Side chains at an antibody interface with an Acinetobacter DUF2237 protein

The surface this antibody covers is made mostly of loops, with a little helix and strand, and it mixes exposed hydrophobic side chains with polar groups. It belongs to a DUF2237 domain-containing protein from Acinetobacter, possibly one domain of it. Every structure and every effect on binding described here comes from computation, not experiment.

Target sequence: MSIHPDPNINRLNVLGEPLSSCCFDPITGYFRNGFCHTATTDLGQHTVCAQMTSEFLNYSQKVGNDLITPFPEAGFPGLKPGDFWCICVTRWVDAYQDGYAPPIKIQACHQAALSYVPLDVLMDYAV

Starting antibody Fv: VH: QVQLLQSGAELVRPGASVTLSCKASGYIFILRDIHWVKQTPVRGLDWIGAFIPFLNLVASNQKVKGRAILTADKSSSTAYMELRSLTSEDSAVYYCTRSDEESYFGVWGTGTTVTVSS VL: DVLMTQTPLSLPVSLGGQASISCRSSQSLLGSDGNGSLEWYLQKPGQSPKLLIYKISNRFSGVPDRFSGSGSGTDFTLKISRVETEDLGVYYCFQSLLDTGTFGGGTKLEIK

Folding the sequences together gives this model.
């Protein structure tokens, strides 16, 4: 993906370290580059690298965030339990509040997620 | 060619609601976000919010939360903004815009004038 | 909320002259997470606004190189060299931080 660097968007994870990749198969990220990179135009804030569970996928579909159905035009393959995906931080927070939050790859969660959720909450779900 | 065609001028009474439409063409609608921007002579441009079709999410300015309802019909590639409980301060030109990958307002609609009068 | 103060309100210039427009934010657009950005827009008379500059200094496609953006933190500048009649209109800066976006109040560029 050809993306110009954004000097106002860092590439650090929630631990203050260089952001690790989330997943390349399926290839994830707002930019479909395998990382939970973001930009000011990423209004969804796809900053949380989550491991899909059946519970979270079903919950998400029920609340209007369908992560199961493929949409090839957006490069969205449809997700299965076990897949890693860069999801919207507010969707993760909603799931957390409702008791359905999935595990996360903490090193692959972008530091911008901390504007929405405390680090200690995210750490409780680290795999 | 990407185009955003906005609905025609609206004359409404205080306390009423109005729904503005923005029909998109020339790209795959679900792949880009639609923003709404208000313009008055005194205050200039004000961002209202955005609808994110792919995520089925709304981002909005807290000042208009609850009064501006952003929706879309994906089958007709049309975004809507409903403004409720109108006052004279809502008299403005309203633009819909489409984001680009690196900018908020890459493509602009032609604008819809709303006049709120008693 | 981030307040954007844009100066001057009105800027008369001679054709072929140089213009400089300032935009100041009430808080740093660099933020601790680095998610801020600044854009510049021009609205010509009778037209919708158009993007000129994104990410502080990048010219949008088709924008002449006599437009340049610069700045960091809280202070940002748009410079226009060799002003032409098609440059007349109202210029707006736009900042974005994570979950909000605000415009400056506008600067009207007009011929002396």
């Amino acid at each position: 993906m050809s993306i110009h660097p954004d000097p106002n968007i860092n590439r650090l994870n929630v631990l203050g370290e260089p952001l690790s990749s989330c997943c390349f198969d399926p290839i994830t990220g707002y930019f479909r580059n395998g990382f939970c990179h973001t930009a000011t135009t990423d209004l969804g804030q796809h900053t949380v690298c989550a491991q899909m569970t059946s519970e979270f996928l079903n919950y998400s579909q029920k609340v209007g965030n369908d992560l199961i159905t493929p949409f090839p035009e957006a490069g969205f393959p449809g997700l299965k339990p076990g897949d890693f995906w860069c999801i919207c931080v507010t969707r993760w927070v909603d799931a957390y509040q409702d008791g359905y939050a999935p595990p996360i790859k903490i090193q692959a969660c972008h530091q911008a997620a901390l504007s929405y959720v405390p680090l200690d909450v995210l750490m409780d779900y680290a795999v | 060619q990407v185009q955003l065609l906005q609905s025609g001028a609206e004359l409404v009474r205080p306390g009423a609601s109005v729904t503005l439409s923005c029909k998109a063409s020339g790209y795959i609608f679900i792949l880009r976000d639609i923003h709404w921007v208000k313009q008055t002579p005194v205050r200039g441009l004000d961002w209202i919010g955005a609808f994110i079709p792919f995520l089925n999410l709304v981002a909005s300015n807290q000042k208009v939360k609850g009064r501006a309802i952003l929706t879309a019909d994906k089958s007709s590639s049309t975004a809507y903004m409903e403004l409720r409980s109108l006052t004279s301060e809502d008299s403005a030109v309203y633009y819909c815009t489409r984001s680009d990958e690196e900018s908020y307002f890459g493509v602009w609609g032609t604008g819809t004038t709303v006049t709120v009068s008693s | 909320d981030v307040l954007m103060t844009q100066t001057p309100l009105s800027l008369p210039v001679s054709l072929g002259g140089q213009a400089s427009i300032s935009c100041r934010s009430s808080q740093s657009l660099l933020g601790s997470d680095g998610n801020g950005s600044l854009e510049w827009y021009l609205q010509k008379p009778g037209q919708s606004p158009k993007l000129l500059i994104y990410k502080i200094s990048n010219r949008f496609s088709g924008v002449p190189d006599r437009f340049s953006g610069s700045g960091s933190g809280t202070d940002f500048t748009l410079k226009i060299s060799r002003v032409e009649t098609e440059d007349l209109g109202v210029y707006y800066c736009f900042q974005s931080l994570l979950d909000t976006g605000t415009f400056g109040g506008g600067t009207k560029l007009e011929i002396k």

Residues are numbered sequentially along each chain, not by an antibody scheme. Each mutant is made from, and compared with, the working design, the best one so far.

Heavy-chain L31M + E101L, together with light-chain D99N, is predicted to improve binding. In CDR-H3, Glu101 only grazes the target's Thr41, whereas Leu101 packs against target Ile3, Tyr30 and Phe31 and hydrogen-bonds through its backbone to Tyr30 and Thr41. A leucine plausibly suits these nonpolar neighbours better than a carboxylate does. Light-chain Asn99 gains packing and a hydrogen bond at target Leu43, the latter to its backbone. Heavy-chain Met31 keeps the old leucine's contact with target Ala74 but loses Glu73. The pose also shifts, so no single mutation earns the credit. All three enter the working design.

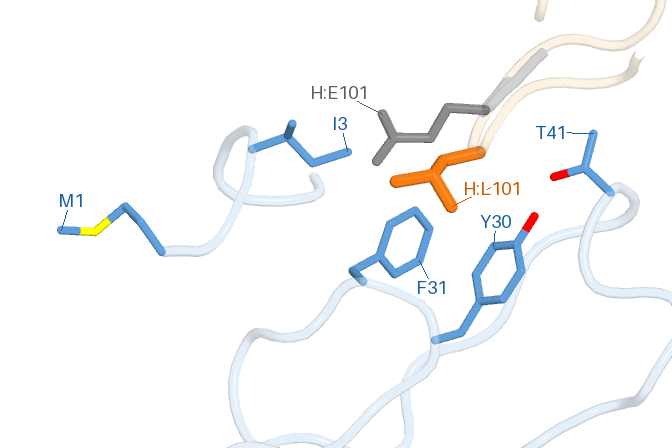
Heavy-chain E101L beside target Ile3, Tyr30, Phe31 and Thr41, with the old side chain gray, the new one orange and the target blue. Dashes in these pictures mark polar contacts in a single prediction; only those that persist from model to model count as bonds in the text.

With heavy-chain Y104A, predicted affinity decreases sharply. Tyr104 lies against target Thr40 and Thr41 and hydrogen-bonds to the Thr40 backbone, while alanine hardly reaches Thr41. Heavy-chain Leu101 also loses its bond to target Tyr30. The tyrosine appears to supply both packing and a polar anchor, and it stays.

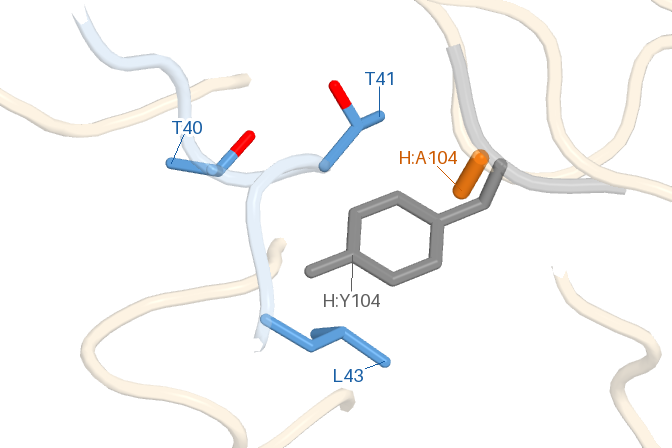
Heavy-chain Y104A with target Thr40, Thr41 and Leu43.

Heavy-chain D33A + L101P + Y104P is a poorer predicted binder. Pro101 gives up the leucine's packing and backbone bonds, Pro104 has no stable contact, and the pose moves. Position 33 is marginal before and after. Proline lacks a backbone NH and restricts loop shape, which may hurt here. None of these changes is kept.

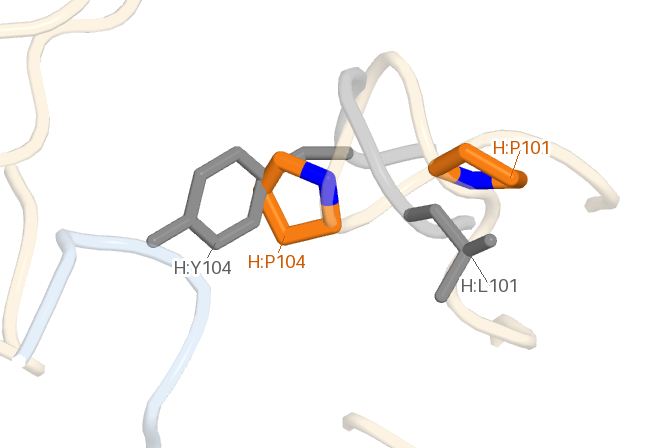
Heavy-chain L101P + Y104P, with the old binder laid onto the new pose.

For heavy-chain Y104P with light-chain N35D, the modelled interface deteriorates. The tyrosine's contacts vanish again, and heavy-chain Leu101 leaves target Tyr30 as the pose shifts. Light-chain position 35 trades a hydrogen bond to target Asn8 for packing on Thr40. Both Pro104 mutants lose less than Ala104 does, perhaps because their new poses return heavy-chain Phe54 to target Phe71 and Ala74. The working design stands.

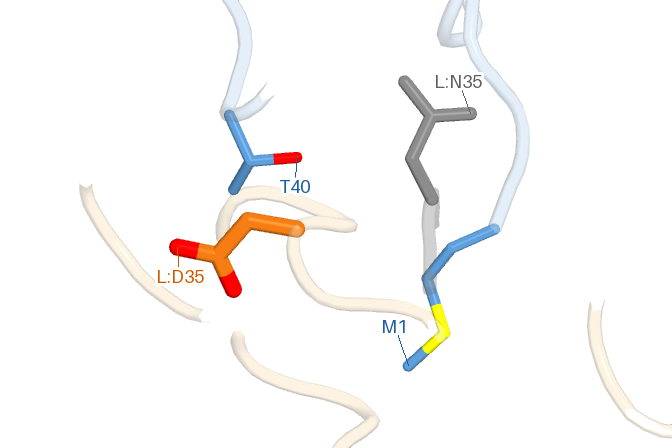
Light-chain N35D near target Met1 and Thr40, with the old binder laid onto the new pose.

Heavy-chain D33A with light-chain S32A is superior by the score. Heavy-chain Asp33 sits at the fringe of target Thr41 and Leu43, and alanine removes a charge that has no evident partner. Light-chain Ser32 makes no lasting contact, whereas Ala32 brushes target Ile9 and His110 to Ala112. Heavy-chain Asn56 gains a backbone bond to target Arg91, though some packing is lost elsewhere. These modest changes leave the cause uncertain. Both mutations are carried forward.

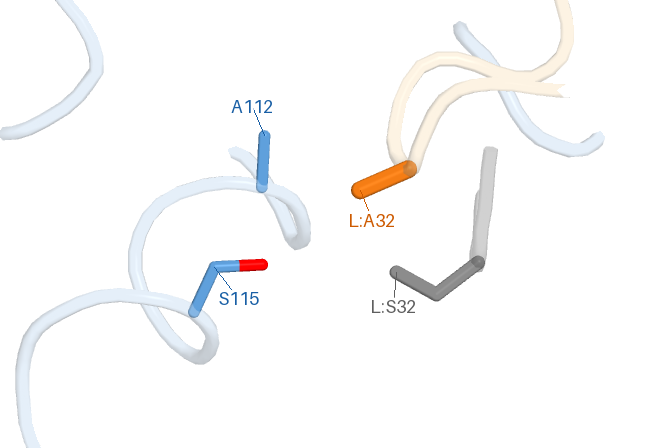
Light-chain S32A beside target Ala112 and Ser115.

Heavy-chain E102L is predicted to impair binding severely. Glu102 only skims target Phe31 and Thr41, yet the mutant cannot be placed with confidence, so the contacts do not explain the loss. The same substitution that belongs to a favourable set at position 101 does not transfer to its neighbour. Glu102 remains.

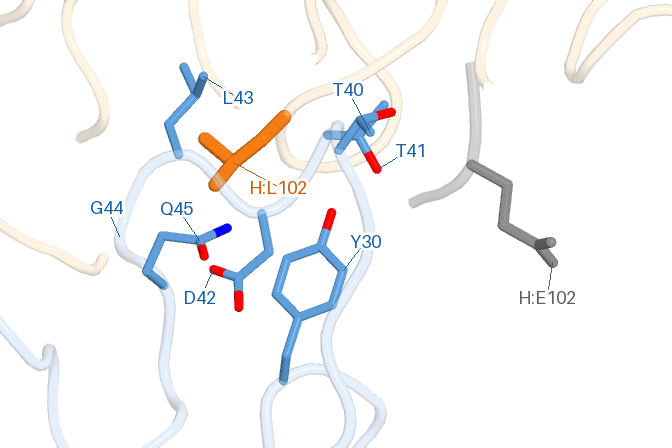
Heavy-chain E102L near target Tyr30 and Thr40 to Gln45, with the mutant laid onto the earlier pose.

Heavy-chain I30W with light-chain S96Y is inferior by the score. Trp30 rests on target Phe71, just as isoleucine does. Tyr96 reaches target Leu43, where serine only grazes Thr40, but light-chain Asn99 loses its packing and hydrogen bond at Leu43. Heavy-chain Leu101 loses its bond to target Tyr30 too. The new tyrosine may displace a better partner, and the pair is dropped.

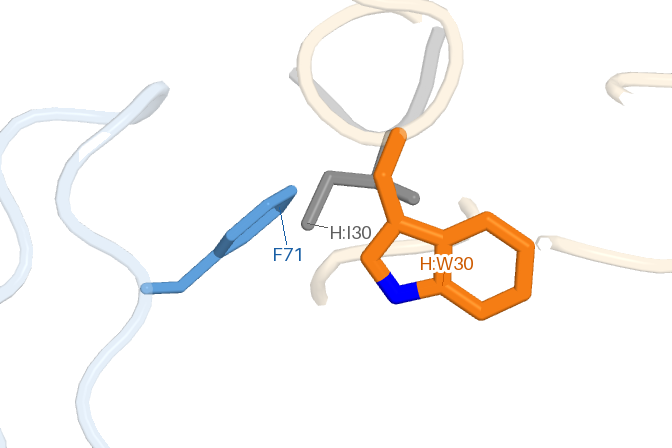
Heavy-chain I30W against target Phe71.

Heavy-chain D100Y makes a much poorer predicted binder. Asp100 has only slight contact with target Tyr30 and Thr41, and the mutant yields no reliable pose. The aspartate may help shape CDR-H3, although the contacts cannot establish that. It is retained.

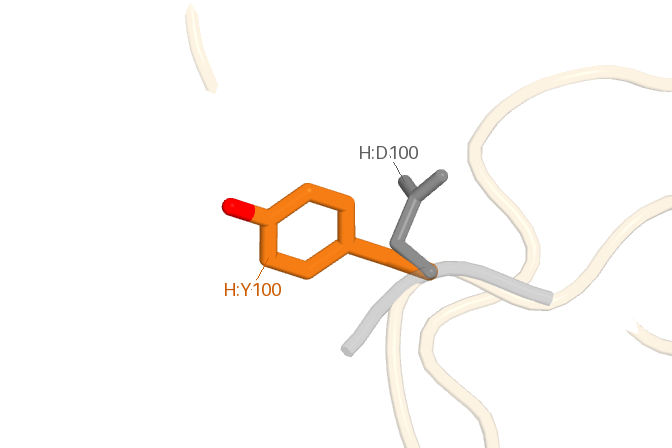
Heavy-chain D100Y, with the mutant laid onto the earlier pose.

With heavy-chain H35Y + I52Y, the modelled interface deteriorates greatly. His35 lies at the edge of target Leu43, and Ile52 packs against it. Two tyrosines might crowd this spot, but the mutant's placement is too uncertain to show it or to separate their effects. Neither is adopted.

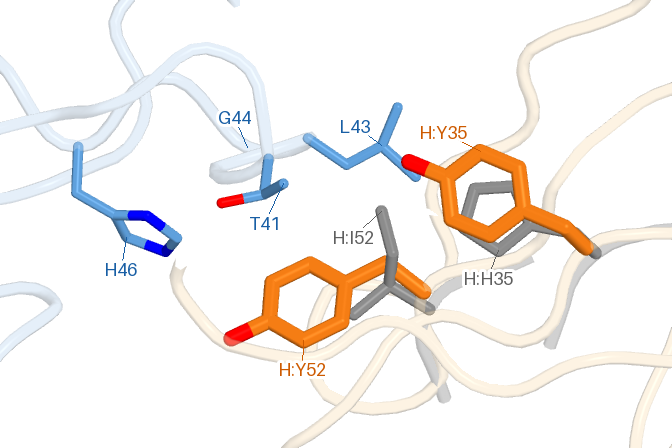
Heavy-chain H35Y + I52Y with target Thr41, Leu43, Gly44 and His46.

Predicted affinity decreases steeply for heavy-chain F54D + L55R + L57Y. In the working design, Phe54 packs on target Phe76, Leu55 lies on His46 and Cys88 with a backbone bond to Arg91, and Leu57 is peripheral. No trustworthy pose emerges for the mutant. Charges probably suit this hydrophobic tip of CDR-H2 badly, especially an arginine near the target's Arg91. The loop is left as it is.

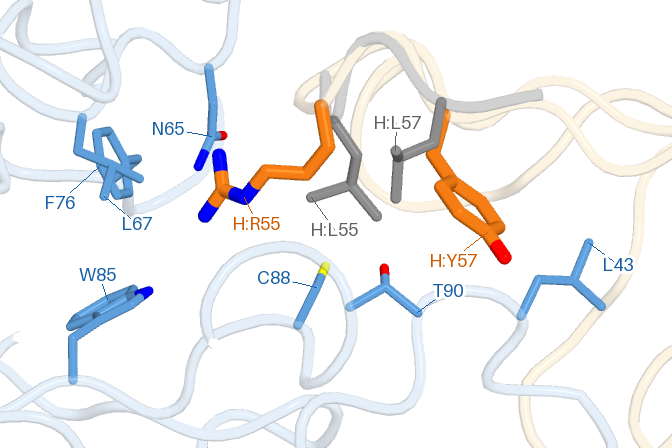
Heavy-chain L55R + L57Y among target Leu43, Phe76, Trp85 and Cys88.

Light-chain N35Q leaves predicted affinity about the same. By now Asn35 has no persistent contact, and the longer glutamine only just meets target Thr40. The extra methylene seems to buy little, so asparagine stays.

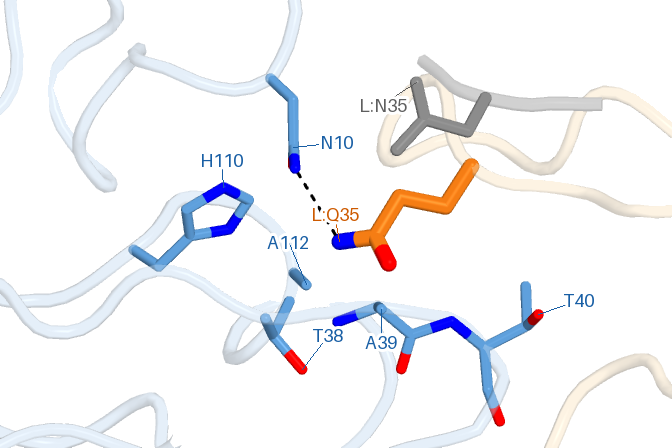
Light-chain N35Q near target Asn10, Thr38, Ala39 and Thr40.

Heavy-chain I30L + L55Y with light-chain N99V is far inferior by the score. The original residues engage target Phe71, the His46 and Cys88 patch, and Leu43, respectively, and the mutant has no dependable pose. Valine cannot make asparagine's side-chain hydrogen bond, and tyrosine may be too bulky for position 55, but the blame cannot be divided. The set is discarded.

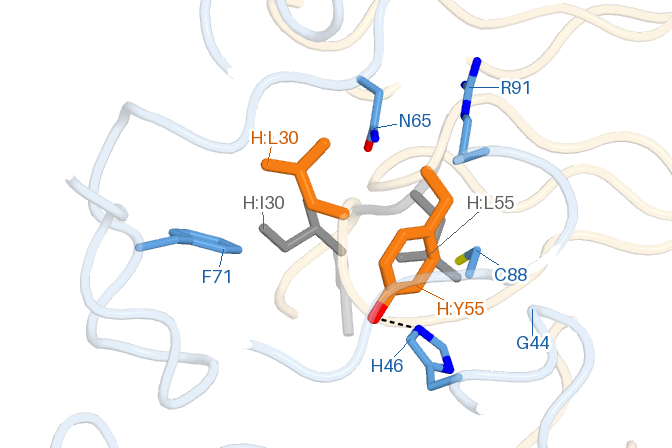
Heavy-chain I30L + L55Y with target Gly44, His46, Phe71, Cys88 and Arg91.

For heavy-chain I52W + F54M with light-chain A32I, the modelled interface is essentially no better or worse. Trp52 extends the isoleucine's contact with target Leu43 to Tyr30 and His46, Met54 keeps the contact with Phe76, and light-chain Ile32 settles on target Gln111. A large ring can evidently fit at position 52, yet the added packing brings no net predicted gain. The working design is unchanged.

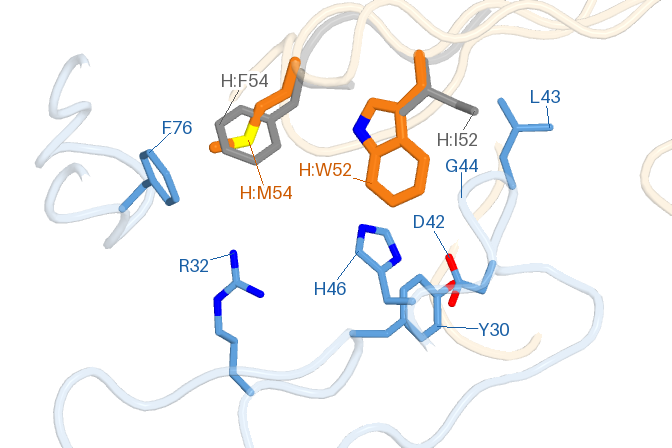
Heavy-chain I52W + F54M with target Tyr30, Leu43, His46 and Phe76.

Heavy-chain I52F with light-chain S96L is predicted to impair binding. Phe52 packs on target Leu43 as isoleucine does, and Leu96 scarcely meets Thr40, like serine before it. Heavy-chain Tyr104 even gains a hydrogen bond to target Thr40, so the contacts offer no reason for the decline. The pair is set aside.

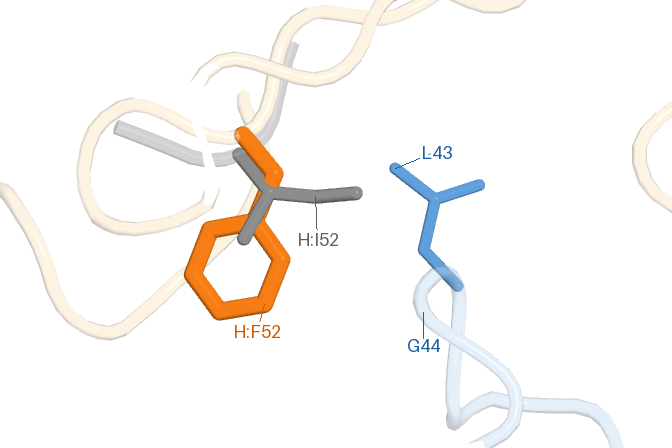
Heavy-chain I52F beside target Leu43 and Gly44.

With heavy-chain I52D, predicted affinity increases. Aspartate gives up most of the isoleucine's contact with target Leu43, and heavy-chain Tyr104 stops packing on Thr40. Meanwhile, light-chain Asp33 gains target Thr38 and light-chain Leu98 gains Tyr116. Asp52 forms no salt bridge or hydrogen bond with the target, so the benefit may be indirect, through a slightly different seating of the light chain. This mutation is kept.

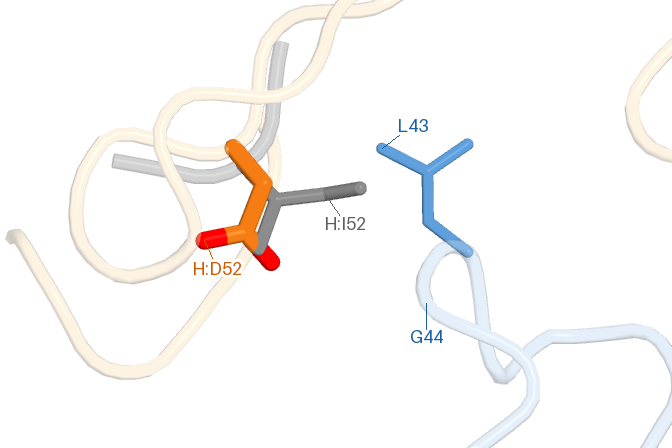
Heavy-chain I52D beside target Leu43 and Gly44.

The best design overall thus carries heavy-chain L31M + D33A + I52D + E101L and light-chain S32A + D99N. It is a far better predicted binder than the start, and its interface is modelled with confidence.

Final sequences: VH: QVQLLQSGAELVRPGASVTLSCKASGYIFIMRAIHWVKQTPVRGLDWIGAFDPFLNLVASNQKVKGRAILTADKSSSTAYMELRSLTSEDSAVYYCTRSDLESYFGVWGTGTTVTVSS VL: DVLMTQTPLSLPVSLGGQASISCRSSQSLLGADGNGSLEWYLQKPGQSPKLLIYKISNRFSGVPDRFSGSGSGTDFTLKISRVETEDLGVYYCFQSLLNTGTFGGGTKLEIK

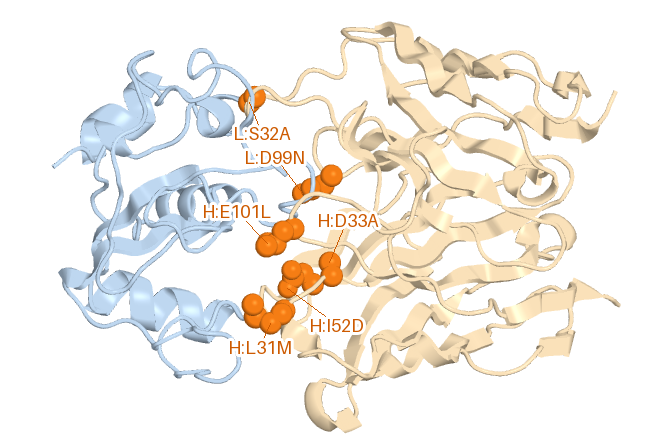
The final complex, with the target pale blue, the binder pale orange and side chains that differ from the start as orange spheres.

The predictions favour a binder that grips the target's Thr40 to Leu43 loop and neighbouring Tyr30. Heavy-chain Tyr104, with its ring on Thr41 and its hydrogen bond to the Thr40 backbone, has the clearest individual support. Hydrophobic heavy-chain Leu101 at target Tyr30 and the neutral amide of light-chain Asn99 at target Leu43 complete that grip, though they are introduced together. Nonpolar heavy-chain side chains at 30, 31 and 54 cover target Phe71, Ala74 and Phe76, while Leu55 covers His46 and Cys88. Small residues are favoured at heavy-chain 52, where aspartate beats isoleucine, and, as a pair, at heavy-chain 33 and light-chain 32.

The predictions argue against removing heavy-chain Tyr104, or replacing heavy-chain Asp100 and Glu102 with large hydrophobic residues, however little those acids seem to touch. Less certainly, since they come in combinations, they disfavour prolines at heavy-chain 101 and 104, charges at heavy-chain 54 and 55, and larger residues at light-chain 96. On this surface, extra bulk and extra contact are poor guides to predicted affinity.